The starting design is a 66-residue minibinder that lays a three-stranded sheet against a peptidylprolyl isomerase from Thiomicrorhabdus. The target sequence may represent just one domain of that protein.

Target: MTINRPVSVVEHLLVEHNSHIEIEFQLVLLDGTIVESTQKGETLHFTLGDGTFLPKLEEMLIGLEQGTTAKFTLLPEQAFGLSDPNNIHTMVRQEFPEELALQEGFVIGFETPTGEEVLGTVQKISEHSVLVDFNHPLADKTIIFTATIKALTPRRLSEN

Starting binder: MPLRPRVREPVPLDPEGNVYFYRLVYPDYILFLVIDRRTGRTYFFLFPRRRKGPEERMRRRFEELR

Modelled complex:
């Protein structure tokens, strides 16, 4: 009588909410500009939702298995957004320091009256005014996101 | 009330002020935009709001990239 058949239970661990994971990743623009990446041999380790990684990118990792390499093309709506013409404002030329060289295309930092920090791109310089685009500097950009899941620990397997 | 943003001084990374950065705080991350006017290159560095020492990390990463 032989009743001991070994049962090998292989759990297919998937990235899920609150998983602890280690990834290699890259974010690049279509022109090849690197926005962010891990260095060679480096991994980023984090628990999904802990603020280490962008929430929209974390969502794309849900359901991936360890060892998976995935490549995502994120249209602007899925990345840093589209430009909104309501974020383009005319400022008085005199509000810019004289020592600040202004040219069309320059990116300048600003502080709002409420203390928020924003970037503005100079669109047009006139005799008494400057047209400034306050949209996100990566607005309208398509992003290529590549990620490899190097290690994965489910949330219910808590570590000490 | 009219909203009148004020120009913020960049933080220089070189003595001549040709390489400098701005820090932007978003709900989920901090973005550093490093601008090198000499080469026309712009570098991006994204860090979570809760990661310690994001400026120090940005500076180290930038030095590795030149």
């Amino acid at each position: 009588m032989t009743i001991n058949r070994p049962v090998s239970v292989v759990e297919h661990l998937l990235v899920e909410h609150n998983s602890h994971i280690e990834i290699e990743f890259q974010l690049v623009l279509l022109d090849g500009t690197i926005v962010e990446s891990t260095q060679k041999g480096e991994t980023l380790h984090f628990t999904l939702g802990d603020g280490t990684f962008l929430p929209k990118l974390e969502e794309m990792l849900i359901g991936l298995e360890q060892g998976t390499t995935a490549k995502f093309t994120l249209l602007p709506e899925q990345a840093f957004g589209l430009s909104d013409p309501n974020n383009i404002h005319t400022m008085v030329r005199q509000e810019f320091p004289e020592e600040l060289a202004l040219q069309e295309g320059f990116v300048i930092g600003f502080e709002t009256p409420t203390g928020e920090e924003v970037l503005g791109t100079v669109q047009k310089i006139s005799e008494h005014s400057v047209l400034v685009d306050f949209n996100h500097p990566l607005a309208d950009k398509t992003i290529i996101f590549t990620a490899t899941i190097k290690a994965l620990t489910p949330r219910r397997l808590s570590e000490n | 009330m009219p909203l009148r943003p004020r120009v913020r001084e960049p933080v220089p990374l070189d003595p001549e002020g040709n390489v400098y950065f701005y820090r932007l705080v978003y709900p989920d991350y901090i973005l550093f935009l490093v601008i090198d006017r000499r080469t026309g290159r712009t570098y991006f560095f994204l860090f979570p709001r809760r990661r310690k020492g994001p400026e120090e990390r940005m500076r180290r990463r930038f030095e590795e990239l030149r």

The binder's N-terminal loop runs along the target strand carrying Gly109, Phe110 and Glu111. Its sheet covers a largely hydrophobic surface that includes target Val107, Leu119, Pro137, Phe80 and Leu54, and its helix adds polar contacts around target Glu36 and Gln39. All structures and binding changes here are computed, and none has been checked by experiment. Mutations are always in the binder, and each mutant is compared with the baseline, the best design up to that point.

## Mutant 1: positions 6, 24 and 50

Arg6 to Tyr, Leu24 to Met and Arg50 to Ser together leave predicted binding about the same. Tyr6 rests against target Gly109 and Glu111 but lacks the arginine's backbone hydrogen bond to Glu111. Met24 keeps target Val118 and Leu119 while losing Glu117 and Pro137, and Ser50 moves a hydrogen bond from the backbone of target Asp50 to that of Gly51. Gains and losses may simply cancel.

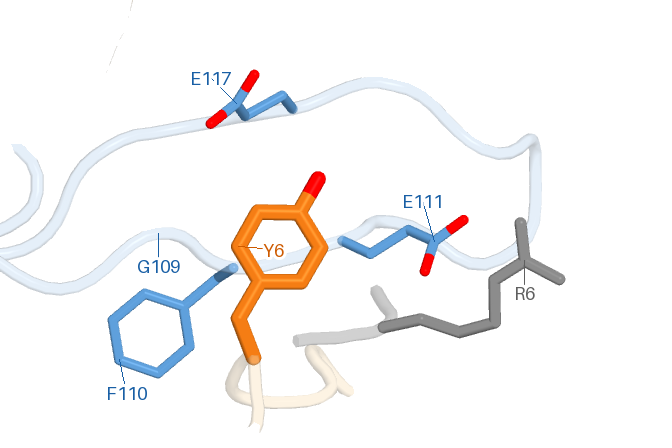
Arg6 to Tyr near target Gly109, Phe110, Glu111 and Glu117, with the old binder laid onto the new pose, the old side chain gray, the new one orange and target residues blue. Each close-up shows one of several predicted models, with close polar atoms joined by dashes; only those that persist from model to model count as bonds in the text.

## Mutant 2: positions 22 and 48

With Tyr22 to Lys and Pro48 to Val, the binder is predicted to bind more weakly. Tyr22 had touched target Ile108, Gly109 and Leu119 and hydrogen-bonded to the Gly109 backbone, while Pro48 sat against target Gly51 and Thr52. The mutant cannot be placed reliably, so its contacts are unknown. A charge on that hydrophobic patch could be costly, but either mutation may be responsible.

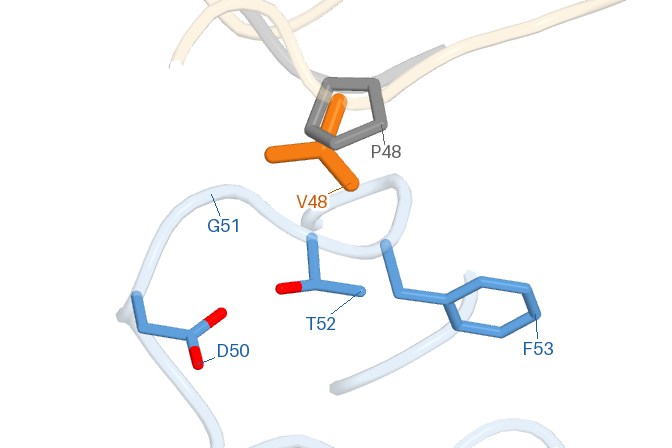
Pro48 to Val beside target Asp50, Gly51, Thr52 and Phe53, with the mutant laid onto the earlier design's pose.

## Mutant 3: position 6

Arg6 to Leu is expected to make little difference to binding. The pose shifts, and the residue's backbone hydrogen bond moves from target Glu111 to Gly109, with the leucine lying across Gly109, Phe110, Glu111 and Glu117. Binder Met1 and Leu3 gain contacts, but Pro5 loses target Met91 and Phe134, and Val7 loses Phe96. The loop seems to trade one seating for another of similar worth.

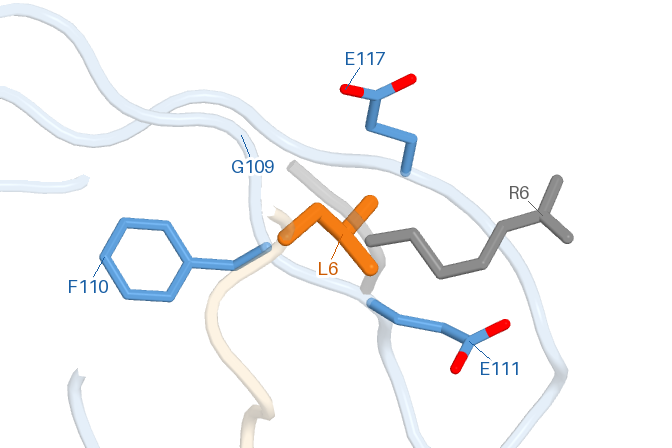
Arg6 to Leu with target Gly109, Phe110, Glu111 and Glu117, the old binder laid onto the new pose.

## Mutant 4: position 48

Changing Pro48 to Leu has no clear effect on predicted binding. Where proline met target Gly51 and Thr52 from the third strand, leucine reaches Leu44, Thr52, Phe53 and Leu54. The site evidently has room for a larger hydrophobic group, though the added contact brings no apparent benefit.

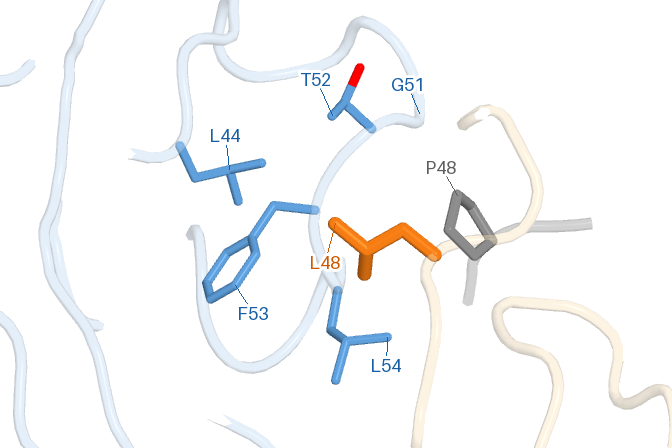
Pro48 to Leu among target Leu44, Gly51, Thr52, Phe53 and Leu54.

## Mutant 5: position 22

Tyr22 to Phe is predicted to bind about as well as the baseline. With the hydroxyl goes the hydrogen bond to target Gly109, and the ring now lies against Val107 and Leu119. Binder Pro5 also slips off target Phe134. That hydrogen bond therefore looks dispensable.

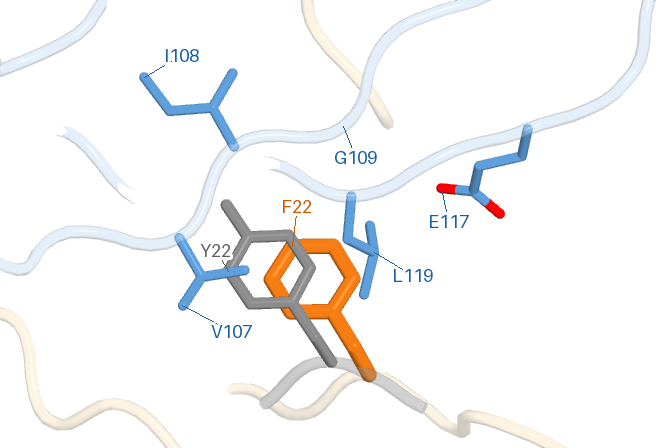
Tyr22 to Phe beside target Val107, Ile108, Gly109, Glu117 and Leu119.

## Mutant 6: positions 7, 49 and 50

Combining Val7 to Ile, Arg49 to Glu and Arg50 to Leu leaves predicted binding essentially unchanged. Ile7 holds target Phe96 and Phe110 and swaps Pro97 for Ile108. Arg49 had only grazed target Gly51, Arg50 had bonded to the Asp50 backbone, and neither replacement keeps a lasting contact. These two loop arginines probably contribute little.

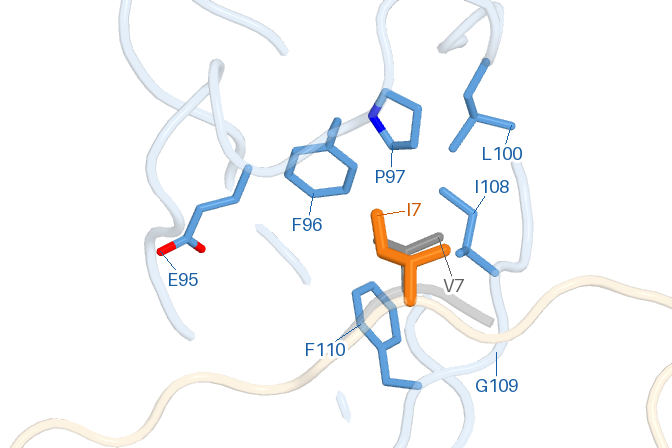
Val7 to Ile amid target Glu95, Phe96, Pro97, Leu100, Ile108, Gly109 and Phe110.

## Mutant 7: positions 3, 6 and 51

Leu3 to Met, Arg6 to His and Arg51 to Gln are together expected neither to help nor to hurt. Position 3 exchanges a glancing contact with target Pro113 for one with Phe134. His6 lies against target Gly109 and Phe110, its backbone bonding to Gly109 instead of Glu111. Gln51 gives up the arginine's faint contact with target Leu44 and Thr52. Again the N-terminal loop rearranges without evident gain.

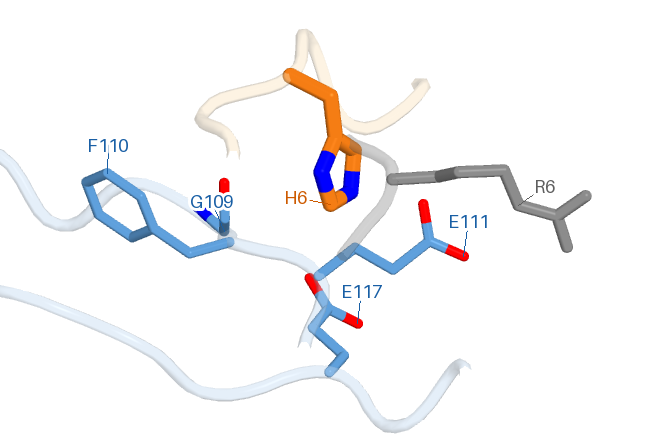
Arg6 to His near target Gly109, Phe110, Glu111 and Glu117, with the old binder laid onto the new pose.

## Mutant 8: positions 4 and 45

Arg4 to His with Phe45 to Arg is predicted to destabilize the complex. Arg4 had formed a salt bridge with target Glu95, which a mostly neutral histidine would replace poorly. Phe45 only brushed target Val35 and Glu36, but might support the binder's own fold. No trustworthy pose emerges, so both explanations remain guesses.

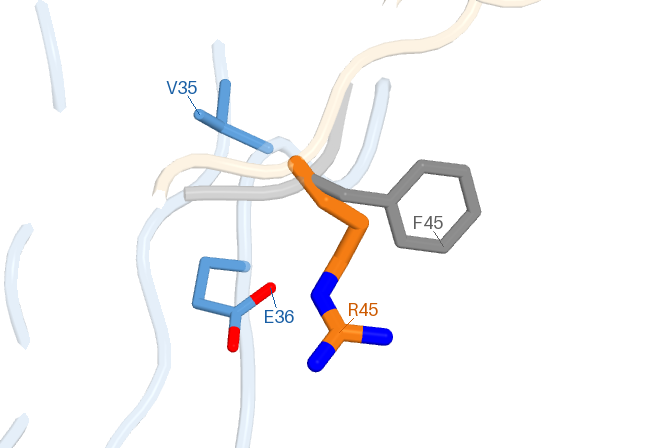
Phe45 to Arg near target Val35 and Glu36, with the mutant laid onto the earlier design's pose.

## Mutant 9: positions 22, 33 and 44

Tyr22 to Ser, Leu33 to His and Phe44 to Tyr, one on each strand, are predicted to strengthen binding greatly. Ser22 leaves the tyrosine's partners to touch target Val107 and hydrogen-bond to its backbone. His33 keeps Val107 but loses Leu119, and Tyr44 adds target Leu29 to Val35 and Leu138.

The pose shifts too: the backbones of binder Arg4 and Arg6 now pair with target Glu111 and Gly109, respectively. Removing a bulky ring may let the sheet and loop settle better, although no single mutation can be credited. All three carry forward into the new baseline.

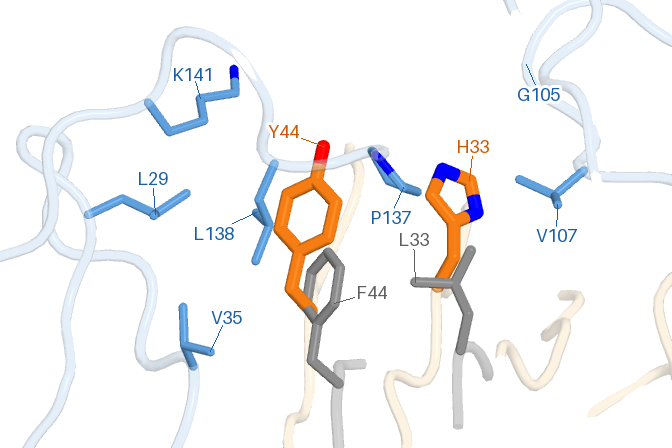
Phe44 to Tyr and Leu33 to His with target Leu29, Val35, Gly105, Val107, Pro137, Leu138 and Lys141.

## Mutant 10: position 6

Arg6 to Leu, made on this baseline, is predicted to bind more tightly. The backbone bond to target Gly109 persists, and side-chain contact spreads from Glu111 to Gly109, Phe110 and Glu117. This comes despite binder Arg8 losing its backbone bond to Gly109 and Glu9 approaching the like-charged target Glu117. The same mutation was neutral in mutant 3, perhaps because it then came with a change of pose, whereas here the loop is already in register. Leu6 joins the baseline.

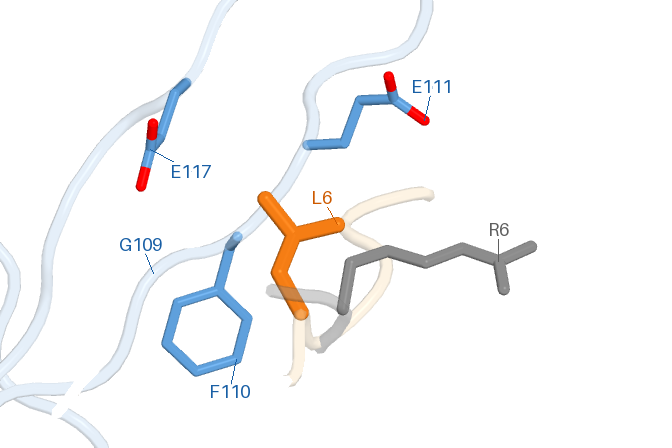
Arg6 to Leu against target Gly109, Phe110, Glu111 and Glu117.

## Mutant 11: position 23

Arg23 to Leu is expected to hurt binding badly. Although it formed a salt bridge with target Glu117 in the starting design, this first-strand arginine now only skims Leu119, and leucine makes no persistent contact. The direct contacts do not explain so large a loss. The effect may be indirect, since neighboring Ser22 loses its hydrogen bond to target Val107 and Tyr44 leaves target Thr33.

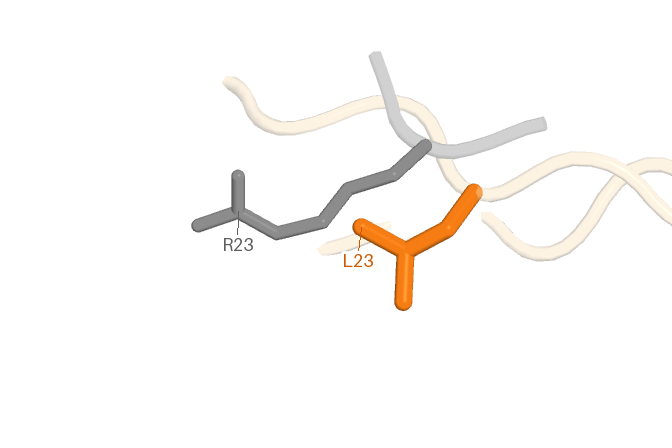
Arg23 to Leu, with no target residue near enough to be drawn.

## Mutant 12: positions 6 and 8

Leu6 to Arg together with Arg8 to Leu is predicted to weaken binding sharply. Arg6 retains the leucine's contacts and takes over the salt bridge to target Glu117, while Leu8 falls away from the target. Restoring Arg6 alone would recreate mutant 9, a more moderate step back, so losing Arg8 probably adds to the cost. Supplying the bridge from another position does not appear to compensate.

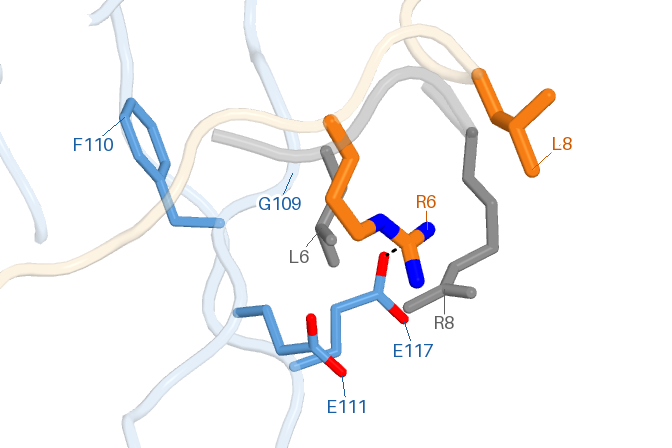
Leu6 to Arg and Arg8 to Leu beside target Gly109, Phe110, Glu111 and Glu117.

## Mutant 13: positions 6 and 28

The mutant carrying Leu6 to Asn and Asp28 to Ser is predicted to bind worse. Asn6 preserves the backbone bond to target Gly109 but none of the leucine's packing, and binder Val7 loses target Pro97 and Glu99. Ser28 touches target Pro55, where aspartate had scarcely reached Leu54. The short, polar asparagine is the likelier cause, though it was not tested alone.

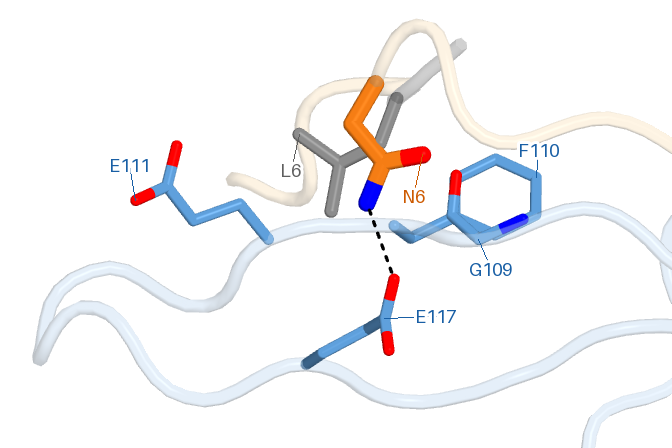
Leu6 to Asn near target Gly109, Phe110, Glu111 and Glu117.

## Mutant 14: positions 9 and 24

Glu9 to Asn plus Leu24 to Glu is predicted to destabilize the complex substantially. Asn9 looks benign, removing a negative charge near target Glu117 and hydrogen-bonding to the backbones of Glu99 and Ala101. Glu24, however, loses target Val107 and sits against Leu119 and Pro137. Stripping water from a carboxylate on this nonpolar surface plausibly outweighs the new bonds, including a salt bridge from binder Arg57 to target Glu42.

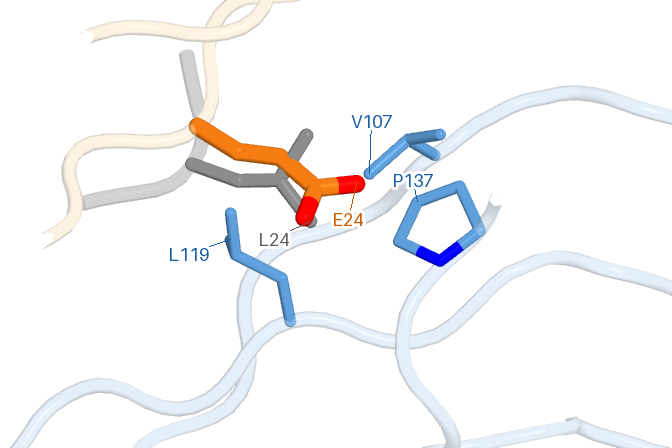
Leu24 to Glu against target Val107, Leu119 and Pro137.

## Mutant 15: position 29

With Tyr29 to Trp, the binder is predicted to bind far more weakly. From the second strand, the tyrosine contacts target Leu54 and Phe80 and hydrogen-bonds to His136. Tryptophan keeps only Leu54. The site seems to suit both the size of the phenol ring and the placement of its hydroxyl, neither of which an indole reproduces.

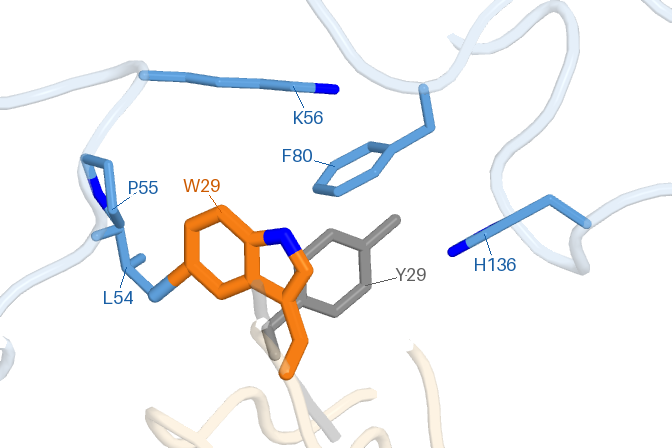
Tyr29 to Trp among target Leu54, Pro55, Lys56, Phe80 and His136.

## Mutant 16: positions 37 and 62

Arg37 to Ala and Phe62 to Tyr are together predicted to stabilize the complex. Ala37, in a loop, keeps its backbone hydrogen bond to target Gln103 and now nestles against Phe106. Binder Pro10 also gains target Ile108, and Glu9 gains Leu119. Position 62, in the helix, stays clear of the target with either ring. A closer fit around the small alanine is a reasonable reading, but an indirect effect of Tyr62 cannot be excluded. Both are kept in the baseline.

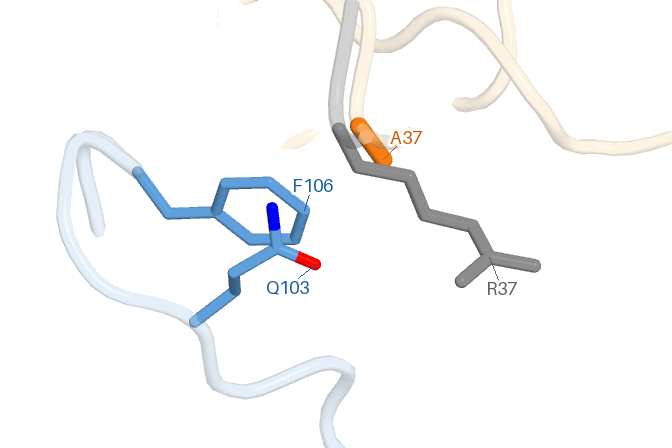
Arg37 to Ala beside target Gln103 and Phe106.

## Mutant 17: positions 5, 35 and 46

Pro5 to Ala, Ile35 to Tyr and Leu46 to Ile are expected to hurt binding. Ala5 retains target Phe96 and Phe110 but loses Glu95 and Pro97. Tyr35 still meets target Gly105 and Phe106, and Ile46 still meets Val35, Leu54 and Phe80. However, binder Ala37 loses both Gln103 and Phe106, and Tyr20 loses target Ala101. The larger Tyr35 may prop this edge open, or the loop may miss its rigid proline.

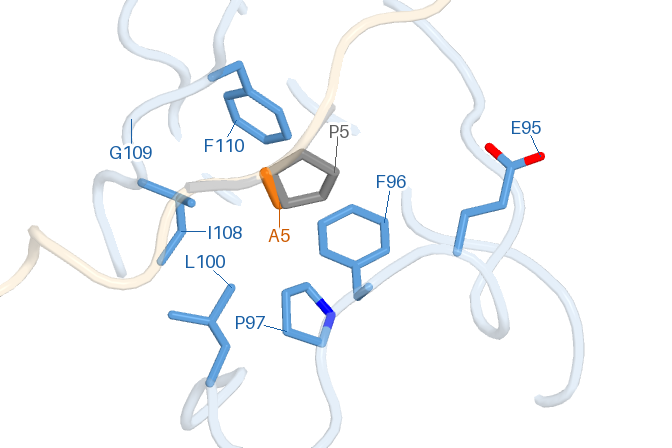
Pro5 to Ala amid target Glu95, Phe96, Pro97, Leu100, Ile108, Gly109 and Phe110.

## What the target wants

The best design overall is mutant 16, which differs from the start by Leu6, Ser22, His33, Ala37, Tyr44 and Tyr62. It is predicted to bind far better than the starting design, with a confidently modelled interface.

Final binder: MPLRPLVREPVPLDPEGNVYFSRLVYPDYILFHVIDARTGRTYYFLFPRRRKGPEERMRRRYEELR

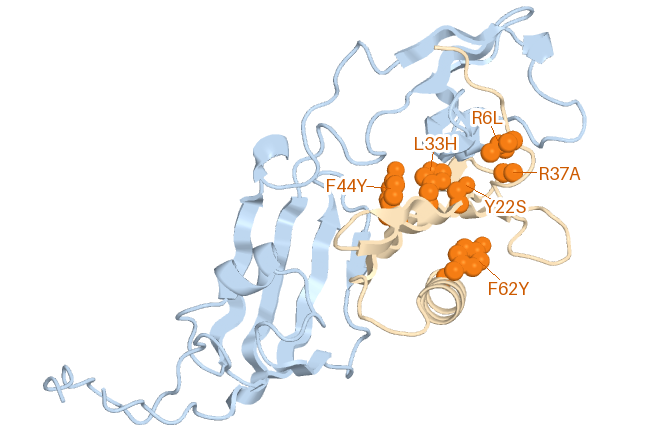
The final complex, with the target pale blue, the binder pale orange and side chains that differ from the start as orange spheres.

The predictions favor an N-terminal loop whose backbone pairs with target Glu111 and Gly109 through binder positions 4 and 6. Once that register is set, they prefer leucine at 6, alongside Pro5 against target Phe96 and Phe110 and Arg8 bridging to Glu117.

On the sheet, they favor a hydrophobic residue at 24 over target Val107, Leu119 and Pro137, and tyrosine at 29 to reach Phe80 and His136. Ser22, His33 and Tyr44 are favored as a set, with the serine bonding to the target's Val107 backbone. Ala37, supported only together with Tyr62, fits against target Phe106. Binder positions 48 to 51 appear fairly tolerant, at least in the starting pose.

The modelled losses argue against tryptophan at 29 and against replacing Arg23 with leucine, however little that arginine touches the target. Less directly, since these mutations came with others, they warn against giving up Arg8, placing a charge at 22 or 24, putting a short polar residue at 6, or adding bulk at 35.